Student: The target is a DUF7673 domain-containing protein from Gammaproteobacteria: MTTQTPINDFIHQLTHHESLRVRRIQQGVPALQRLIAVAQGETHQAAHCRRFLLSLYNSFEWPFDMRRLRALDPDLQQAALAVIELDWAGHEIHTHLHGGDEIFQDFWERETPPLPETD

The starting minibinder is: SEREELEAFMALLRRRIAEREAYHAENAGKNSGPDLGPVENDPMRLFYLALLAKAERLYREYL

Folding the sequences together gives this model.
């Protein structure tokens, strides 16, 4: 069979990239929802999840020590990896969710220290 | 056909580039929003631009 190798190879590459992107979204959105459910709580793991998610949202304001992921239960560690891959799928992670901007702004407020009061 | 497939991918890449640009414009100047940096330095946009440039070159030279 004769093919135009550069064009055929490139179409195959693009098809692979799109298939991978679709799979990452399929797996990543439920993983994101699970992390968000934990992040809304009051545990130490909730704080780790909030900081992890904020770092994908705004890494300048919210730098993240990746070693904090060691403190998560194994299923949450797996969800965090899936959310990292979701972040590579071409859209910001919060845009996959109804009300996502509000959810992440709530995490932002919760993680921001209160300003000191002055007289 | 290969022509039609490549045309579809070029349209997809243009849409992805436009989405990144619109997202930058929507979030410009926000104090507590996503940190995107300048649009001209966006790594995902640059990736899509490189793929689009290759697609356009192949389209013109081989199809």
């Amino acid at each position: 069979m004769t093919t135009q190798t550069p064009i055929n190879d490139f179409i195959h590459q693009l098809t692979h990239h799109e298939s991978l992107r679709v799979r990452r979204i399929q797996q990543g959105v439920p993983a994101l929802q699970r992390l968000i459910a934990v992040a809304q709580g009051e545990t130490h793991q909730a704080a780790h999840c909030r900081r992890f998610l904020l770092s994908l949202y705004n890494s300048f304001e919210w730098p993240f020590d990746m070693r904090r992921l060691r403190a998560l239960d194994p299923d949450l560690q797996q969800a965090a990896l899936a959310v990292i891959e979701l972040d590579w799928a071409g859209h910001e992670i919060h845009t996959h969710l109804h009300g996502g901007d509000e959810i992440f702004q709530d995490f932002w407020e919760r993680e921001t220290p209160p300003l000191p009061e002055t007289d | 056909s290969e022509r039609e497939e490549l045309e579809a991918f070029m349209a997809l890449l243009r849409r992805r580039i436009a989405e990144r640009e619109a997202y930058h414009a929507e979030n410009a100047g926000k104090n507590s929003g996503p940190d995107l940096g300048p649009v001209e330095n966006d790594p995902m946009r640059l990736f899509y631009l490189a793929l689009l440039a290759k697609a356009e070159r192949l389209y013109r030279e081989y199809l």

All structures and outcomes here are computed predictions, not measurements.

What do the binder mutations L12→R and K54→F do?

Tutor: They are predicted to weaken binding greatly. Originally, L12 in helix 1 grazes target E18, and K54 in helix 2 lies against target F10. The variant has no reliable placement on the target, so its contacts cannot explain the loss. The starting design remains the template for further mutations.

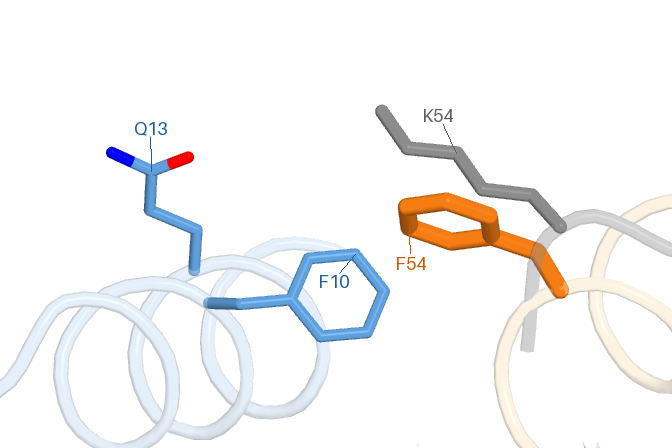
K54→F near target F10 and Q13, with the old side chain gray, the new one orange and target residues blue. The close-ups each come from a single predicted structure, whose polar contacts are dashed; only those that persist from model to model count as bonds in the text.

Student: What about L6→I with F9→M?

Tutor: The predicted effect is negative. In helix 1, I6 keeps target F10 and adds I7, while M9 keeps target L14 but trades T15 for I11. Flexible methionine may cover this patch less well than a ring, though either mutation could be responsible. Neither is kept.

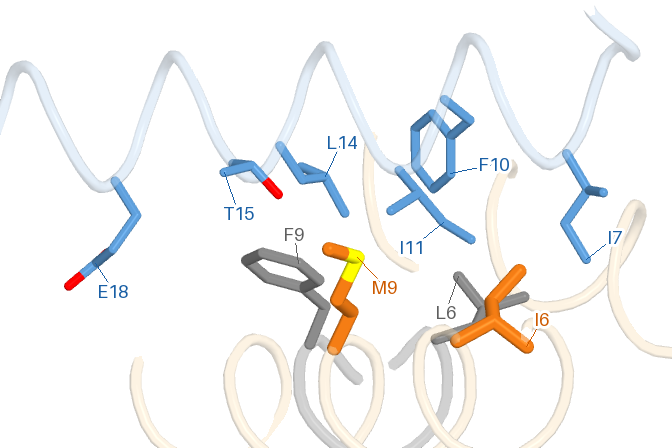
F9→M and L6→I beside target I7, F10, I11, L14 and T15.

Student: And M44→L with K54→N?

Tutor: This pair is expected to reduce affinity sharply and is dropped. In helix 2, M44 only skims target W88 and G90, whereas L44 rests against G90 and H91. N54 still meets target F10. The contacts show no clear cause, although asparagine lacks lysine's long hydrocarbon stretch for covering a ring.

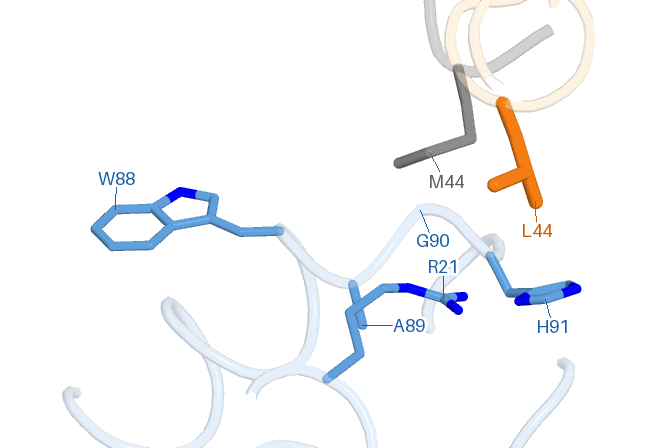
M44→L near target W88, G90 and H91.

Student: How do F9→W and S32→N fare?

Tutor: They are predicted to strengthen binding, and both enter the template. W9 keeps target L14 and T15 and extends to E18. In the loop, N32 retains the backbone hydrogen bond to target Q105 and the contact with W108, but loses serine's other bond to Q105. Tryptophan's broader ring plausibly helps, though its effect is not isolated.

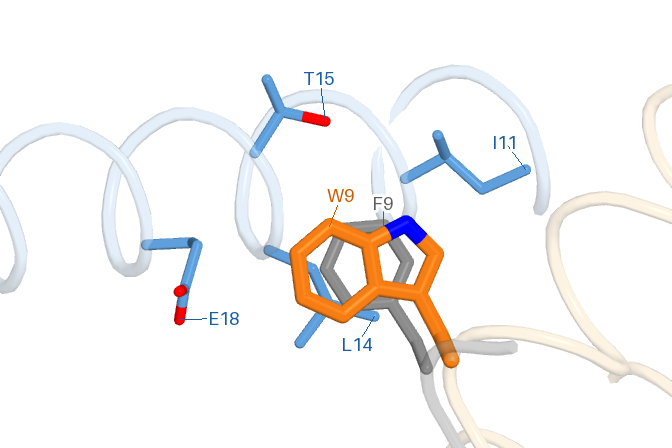
F9→W beside target L14, T15 and E18.

Student: What happens with Y23→W and Y62→H?

Tutor: Predicted binding is essentially unchanged, so the template stays. In helix 1, Y23 touches target E92 and hydrogen-bonds to H94; W23 gives up that bond but lies against E92, H94 and T95. In helix 2, H62 adds target P6 to the existing I7 contact. Gains and losses may cancel.

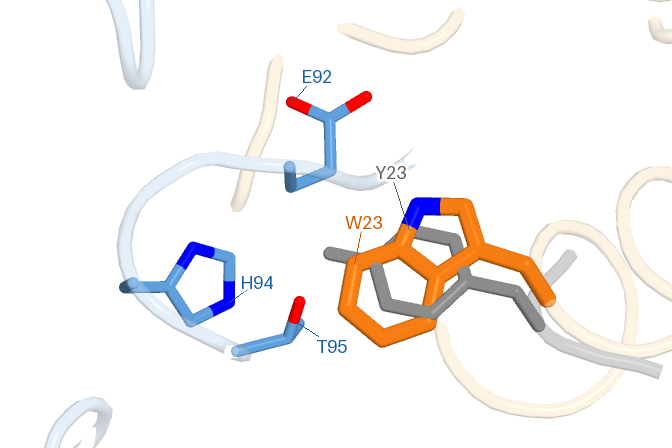
Y23→W near target E92, H94 and T95.

Student: What of N32→V with L58→V?

Tutor: That variant is predicted to bind far more weakly and is set aside. V32 keeps the backbone bond to target Q105 and the W108 contact, and V58 in helix 2 still touches target I7 and F10. The contacts explain little, but valine is shorter than leucine and less suited to helices.

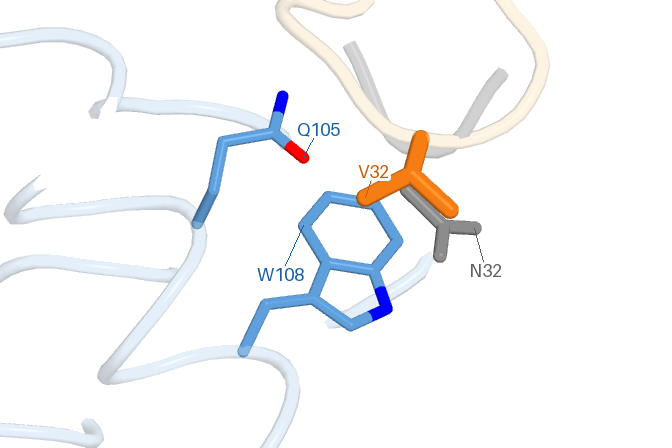
N32→V beside target Q105 and W108.

Student: And L6→Q together with N31→A?

Tutor: The predicted effect is strongly negative, so neither carries forward. L6 sits against target I7 and F10, while loop residue N31 only brushes target Q105. The variant's position is too uncertain to assign contacts, but a polar amide would plausibly suit that oily patch poorly.

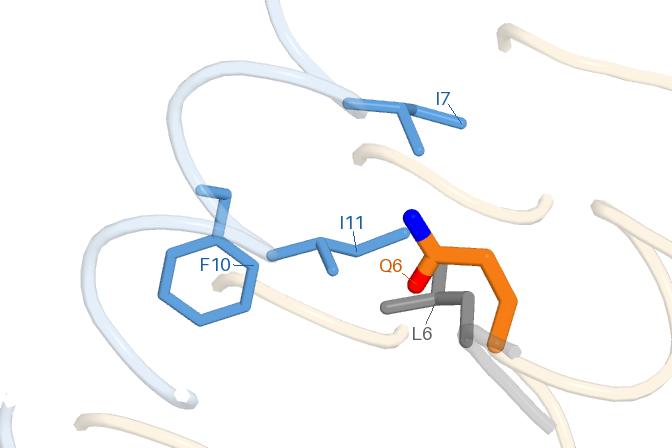
L6→Q, overlaid on the template's pose, near target I7, F10 and I11.

Student: What do R16→S and Y23→R do?

Tutor: Expected affinity hardly moves, and the template stands. In helix 1, R16 forms a salt bridge with target E18 but also lies against the like-charged R21; S16 loses both, perhaps an even trade. R23 loses the bond to target H94 and only grazes E92, while binder R20 gains a bond to the backbone of target G90.

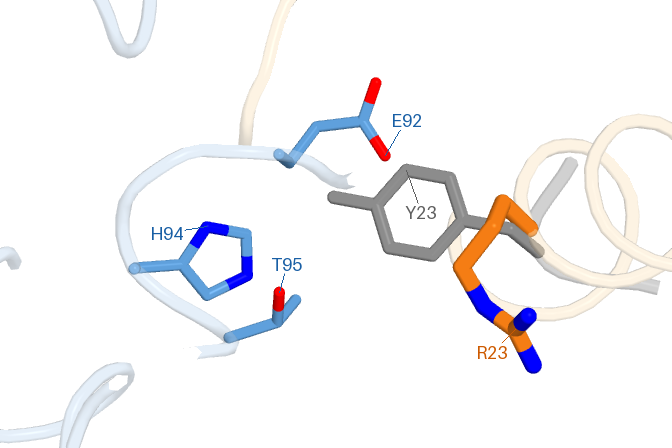
Y23→R near target E92, H94 and T95.

Student: How about G33→L and L51→F?

Tutor: By the score, this variant is inferior, and it is dropped. L33 preserves the backbone bond to target N58. In helix 2, F51 adds target Q13 and H17 to leucine's F10 and L14. These contacts don't account for the decline; the loop may need glycine's freedom to bend.

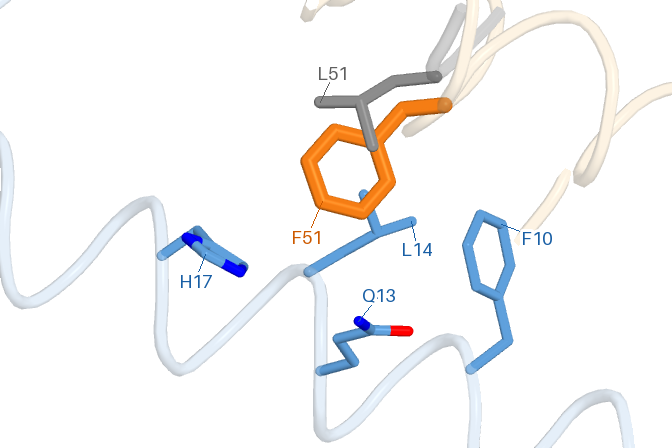
L51→F among target F10, Q13, L14 and H17.

Student: And D35→E with L51→Y?

Tutor: The predicted effect is neutral, leaving the template as it is. In the loop, E35 preserves aspartate's contact with target N58 and hydrogen bonds to S59 and F60, adding a backbone bond to Y57. Y51 keeps target F10 and L14 and hydrogen-bonds to Q13 and H17, while binder Y23 loses its bond to target H94. New surface hydrogen bonds may merely replace bonds to water.

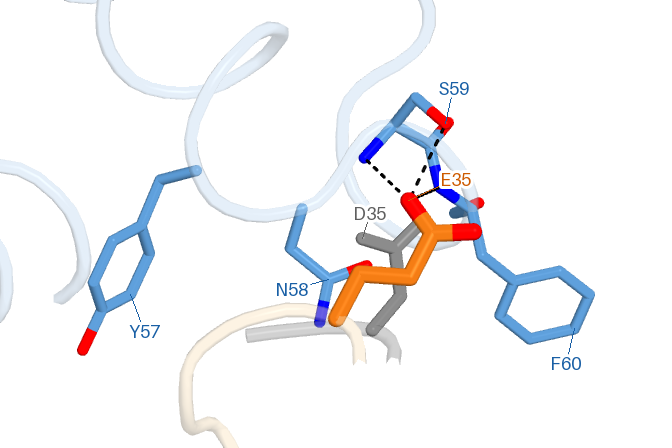
D35→E beside target Y57, N58, S59 and F60.

Student: What about W9→Y and N32→S?

Tutor: They are expected to reduce affinity and are not kept. Y9 still touches target L14 and T15, and now hydrogen-bonds to T15, but no longer reaches E18. S32 makes the same contacts as N32. This points toward tryptophan's wider coverage mattering, although position 32 changes too.

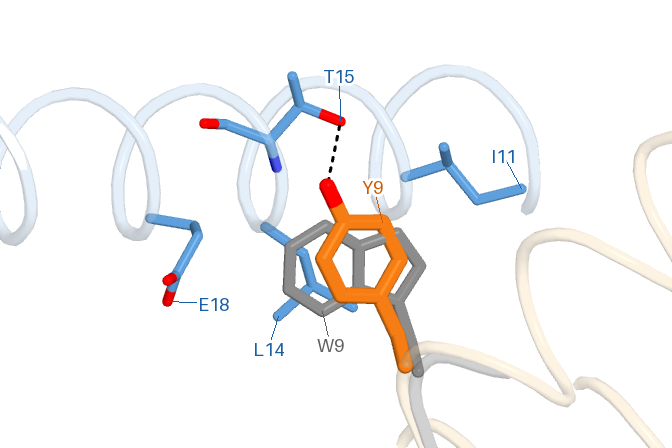
W9→Y near target L14, T15 and E18.

Student: How do E5→I and L58→F compare?

Tutor: They come out about level with the template by the score, so it stays. I5 in helix 1 touches target I11, just as glutamate does. F58 keeps target I7 and F10 and adds P6, but binder L51 loses F10. The larger ring seems tolerated without adding a net benefit.

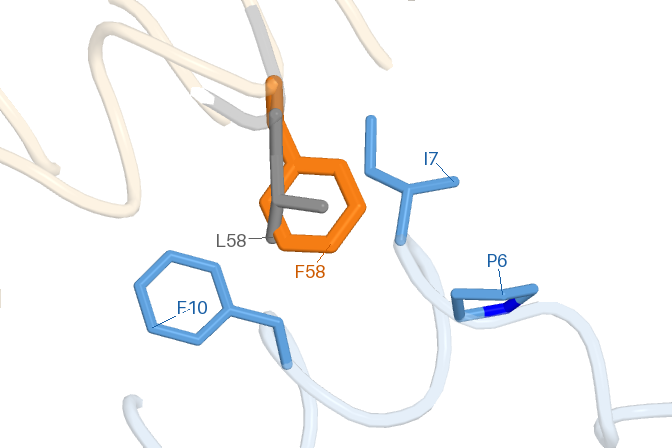
L58→F beside target P6, I7 and F10.

Student: What do P34→R and D35→P do in the loop?

Tutor: They are predicted to weaken binding, and both are dropped. R34 keeps proline's contact with target Y57, adding a salt bridge to E92 and a hydrogen bond to the L56 backbone. P35, however, only skims target N58 and loses the bonds to S59 and F60. Proline has neither a carboxylate nor a backbone NH, and that loss probably outweighs arginine's gains.

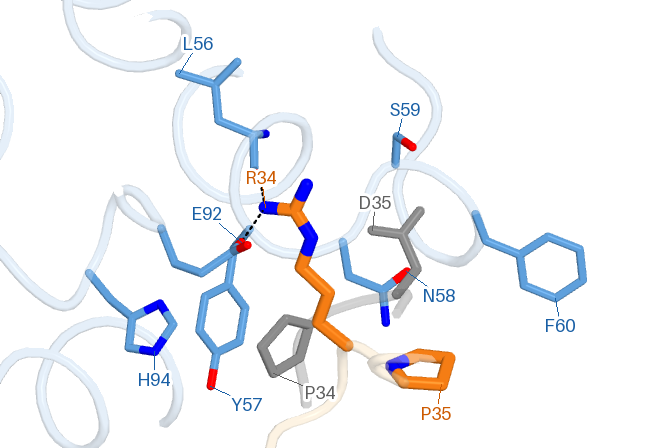
P34→R and D35→P near target L56, Y57, N58, S59, F60 and E92.

Student: And L6→Y with L12→G?

Tutor: Expected affinity falls steeply, so the template stays. Y6 adds target I11 to leucine's I7 and F10, while G12 loses the faint contact with target E18. Tyrosine may fit awkwardly, or glycine may destabilize helix 1; the contacts cannot decide.

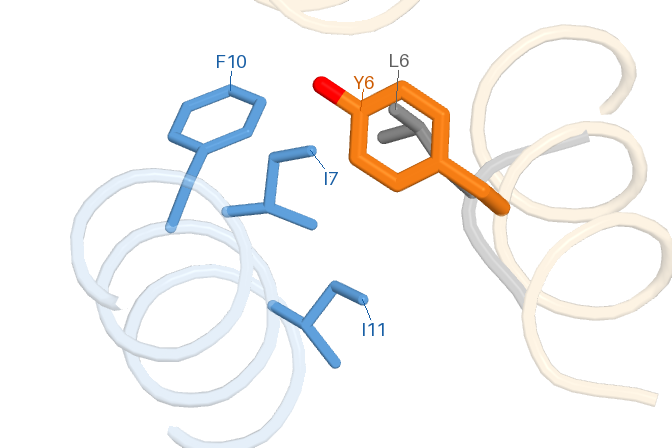
L6→Y among target I7, F10 and I11.

Student: What about L6→G and N32→S?

Tutor: This variant is predicted to bind much more weakly and is discarded. S32 keeps target Q105 and W108, but G6 loses I7 and F10, and binder L51 also comes away from target F10. Removing leucine likely leaves a gap at the hydrophobic patch and loosens the helix.

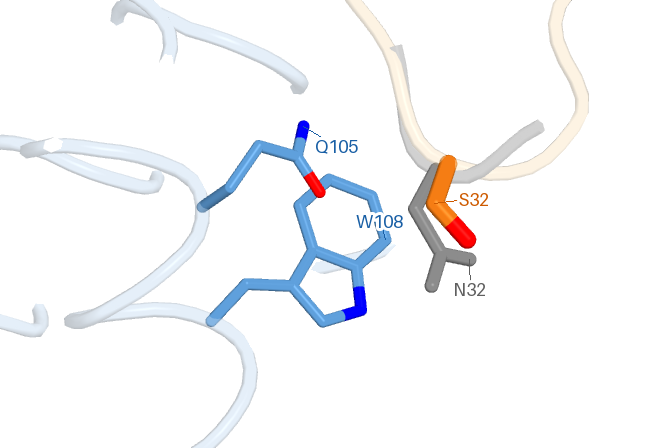
N32→S beside target Q105 and W108.

Student: How do L13→F and M44→T fare?

Tutor: They are expected to enhance affinity, and both join the template. In helix 1, L13 makes no lasting target contact, whereas F13 reaches target L14. T44 touches target G90, as methionine does, and binder R16 no longer rests against target R21. Extra hydrophobic coverage is a plausible cause, but neither mutation appears alone.

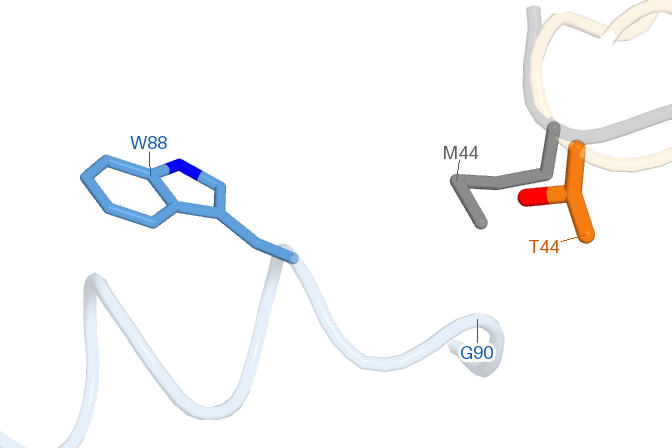
M44→T near target W88 and G90.

Student: Which design is best overall?

Tutor: That one, which carries F9→W, L13→F, S32→N and M44→T. It has a confidently modelled interface and is predicted to bind far more tightly than the start: SEREELEAWMALFRRRIAEREAYHAENAGKNNGPDLGPVENDPTRLFYLALLAKAERLYREYL

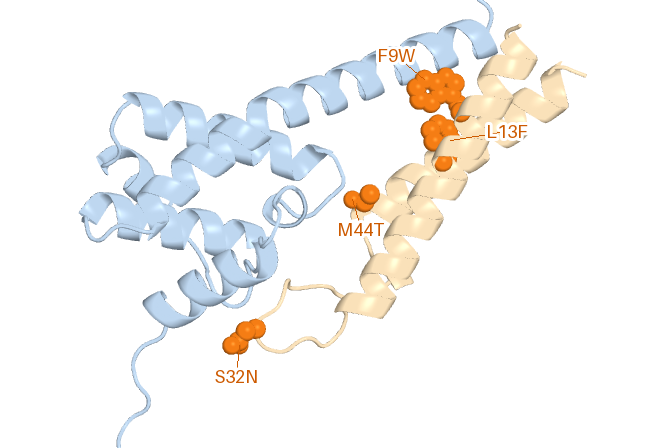
The final complex, with the target pale blue, the binder pale orange and side chains that differ from the start as orange spheres.

Student: So what does this target want from a binder?

Tutor: The predictions favor hydrophobic coverage of target I7, F10 and L14. On the binder, that means leucine at 6, tryptophan at 9, phenylalanine at 13, leucine or tyrosine at 51, and leucine or phenylalanine at 58, with K54 and A55 also against target F10.

They also favor a loop in which N32 meets target Q105 and W108, G33 and P34 meet target N58 and Y57, and an acidic residue at 35 hydrogen-bonds to target S59 and F60. Binder R20 keeps its salt bridge to target E92, while binder positions 5, 16, 23 and 62 appear more forgiving.

The predictions argue against replacing binder L6, G33 or K54, shrinking 9 or 58, and putting proline at 35 or glycine in helix 1. Because mutations come in pairs, each preference is an inference, and extra contacts alone do not ensure tighter predicted binding.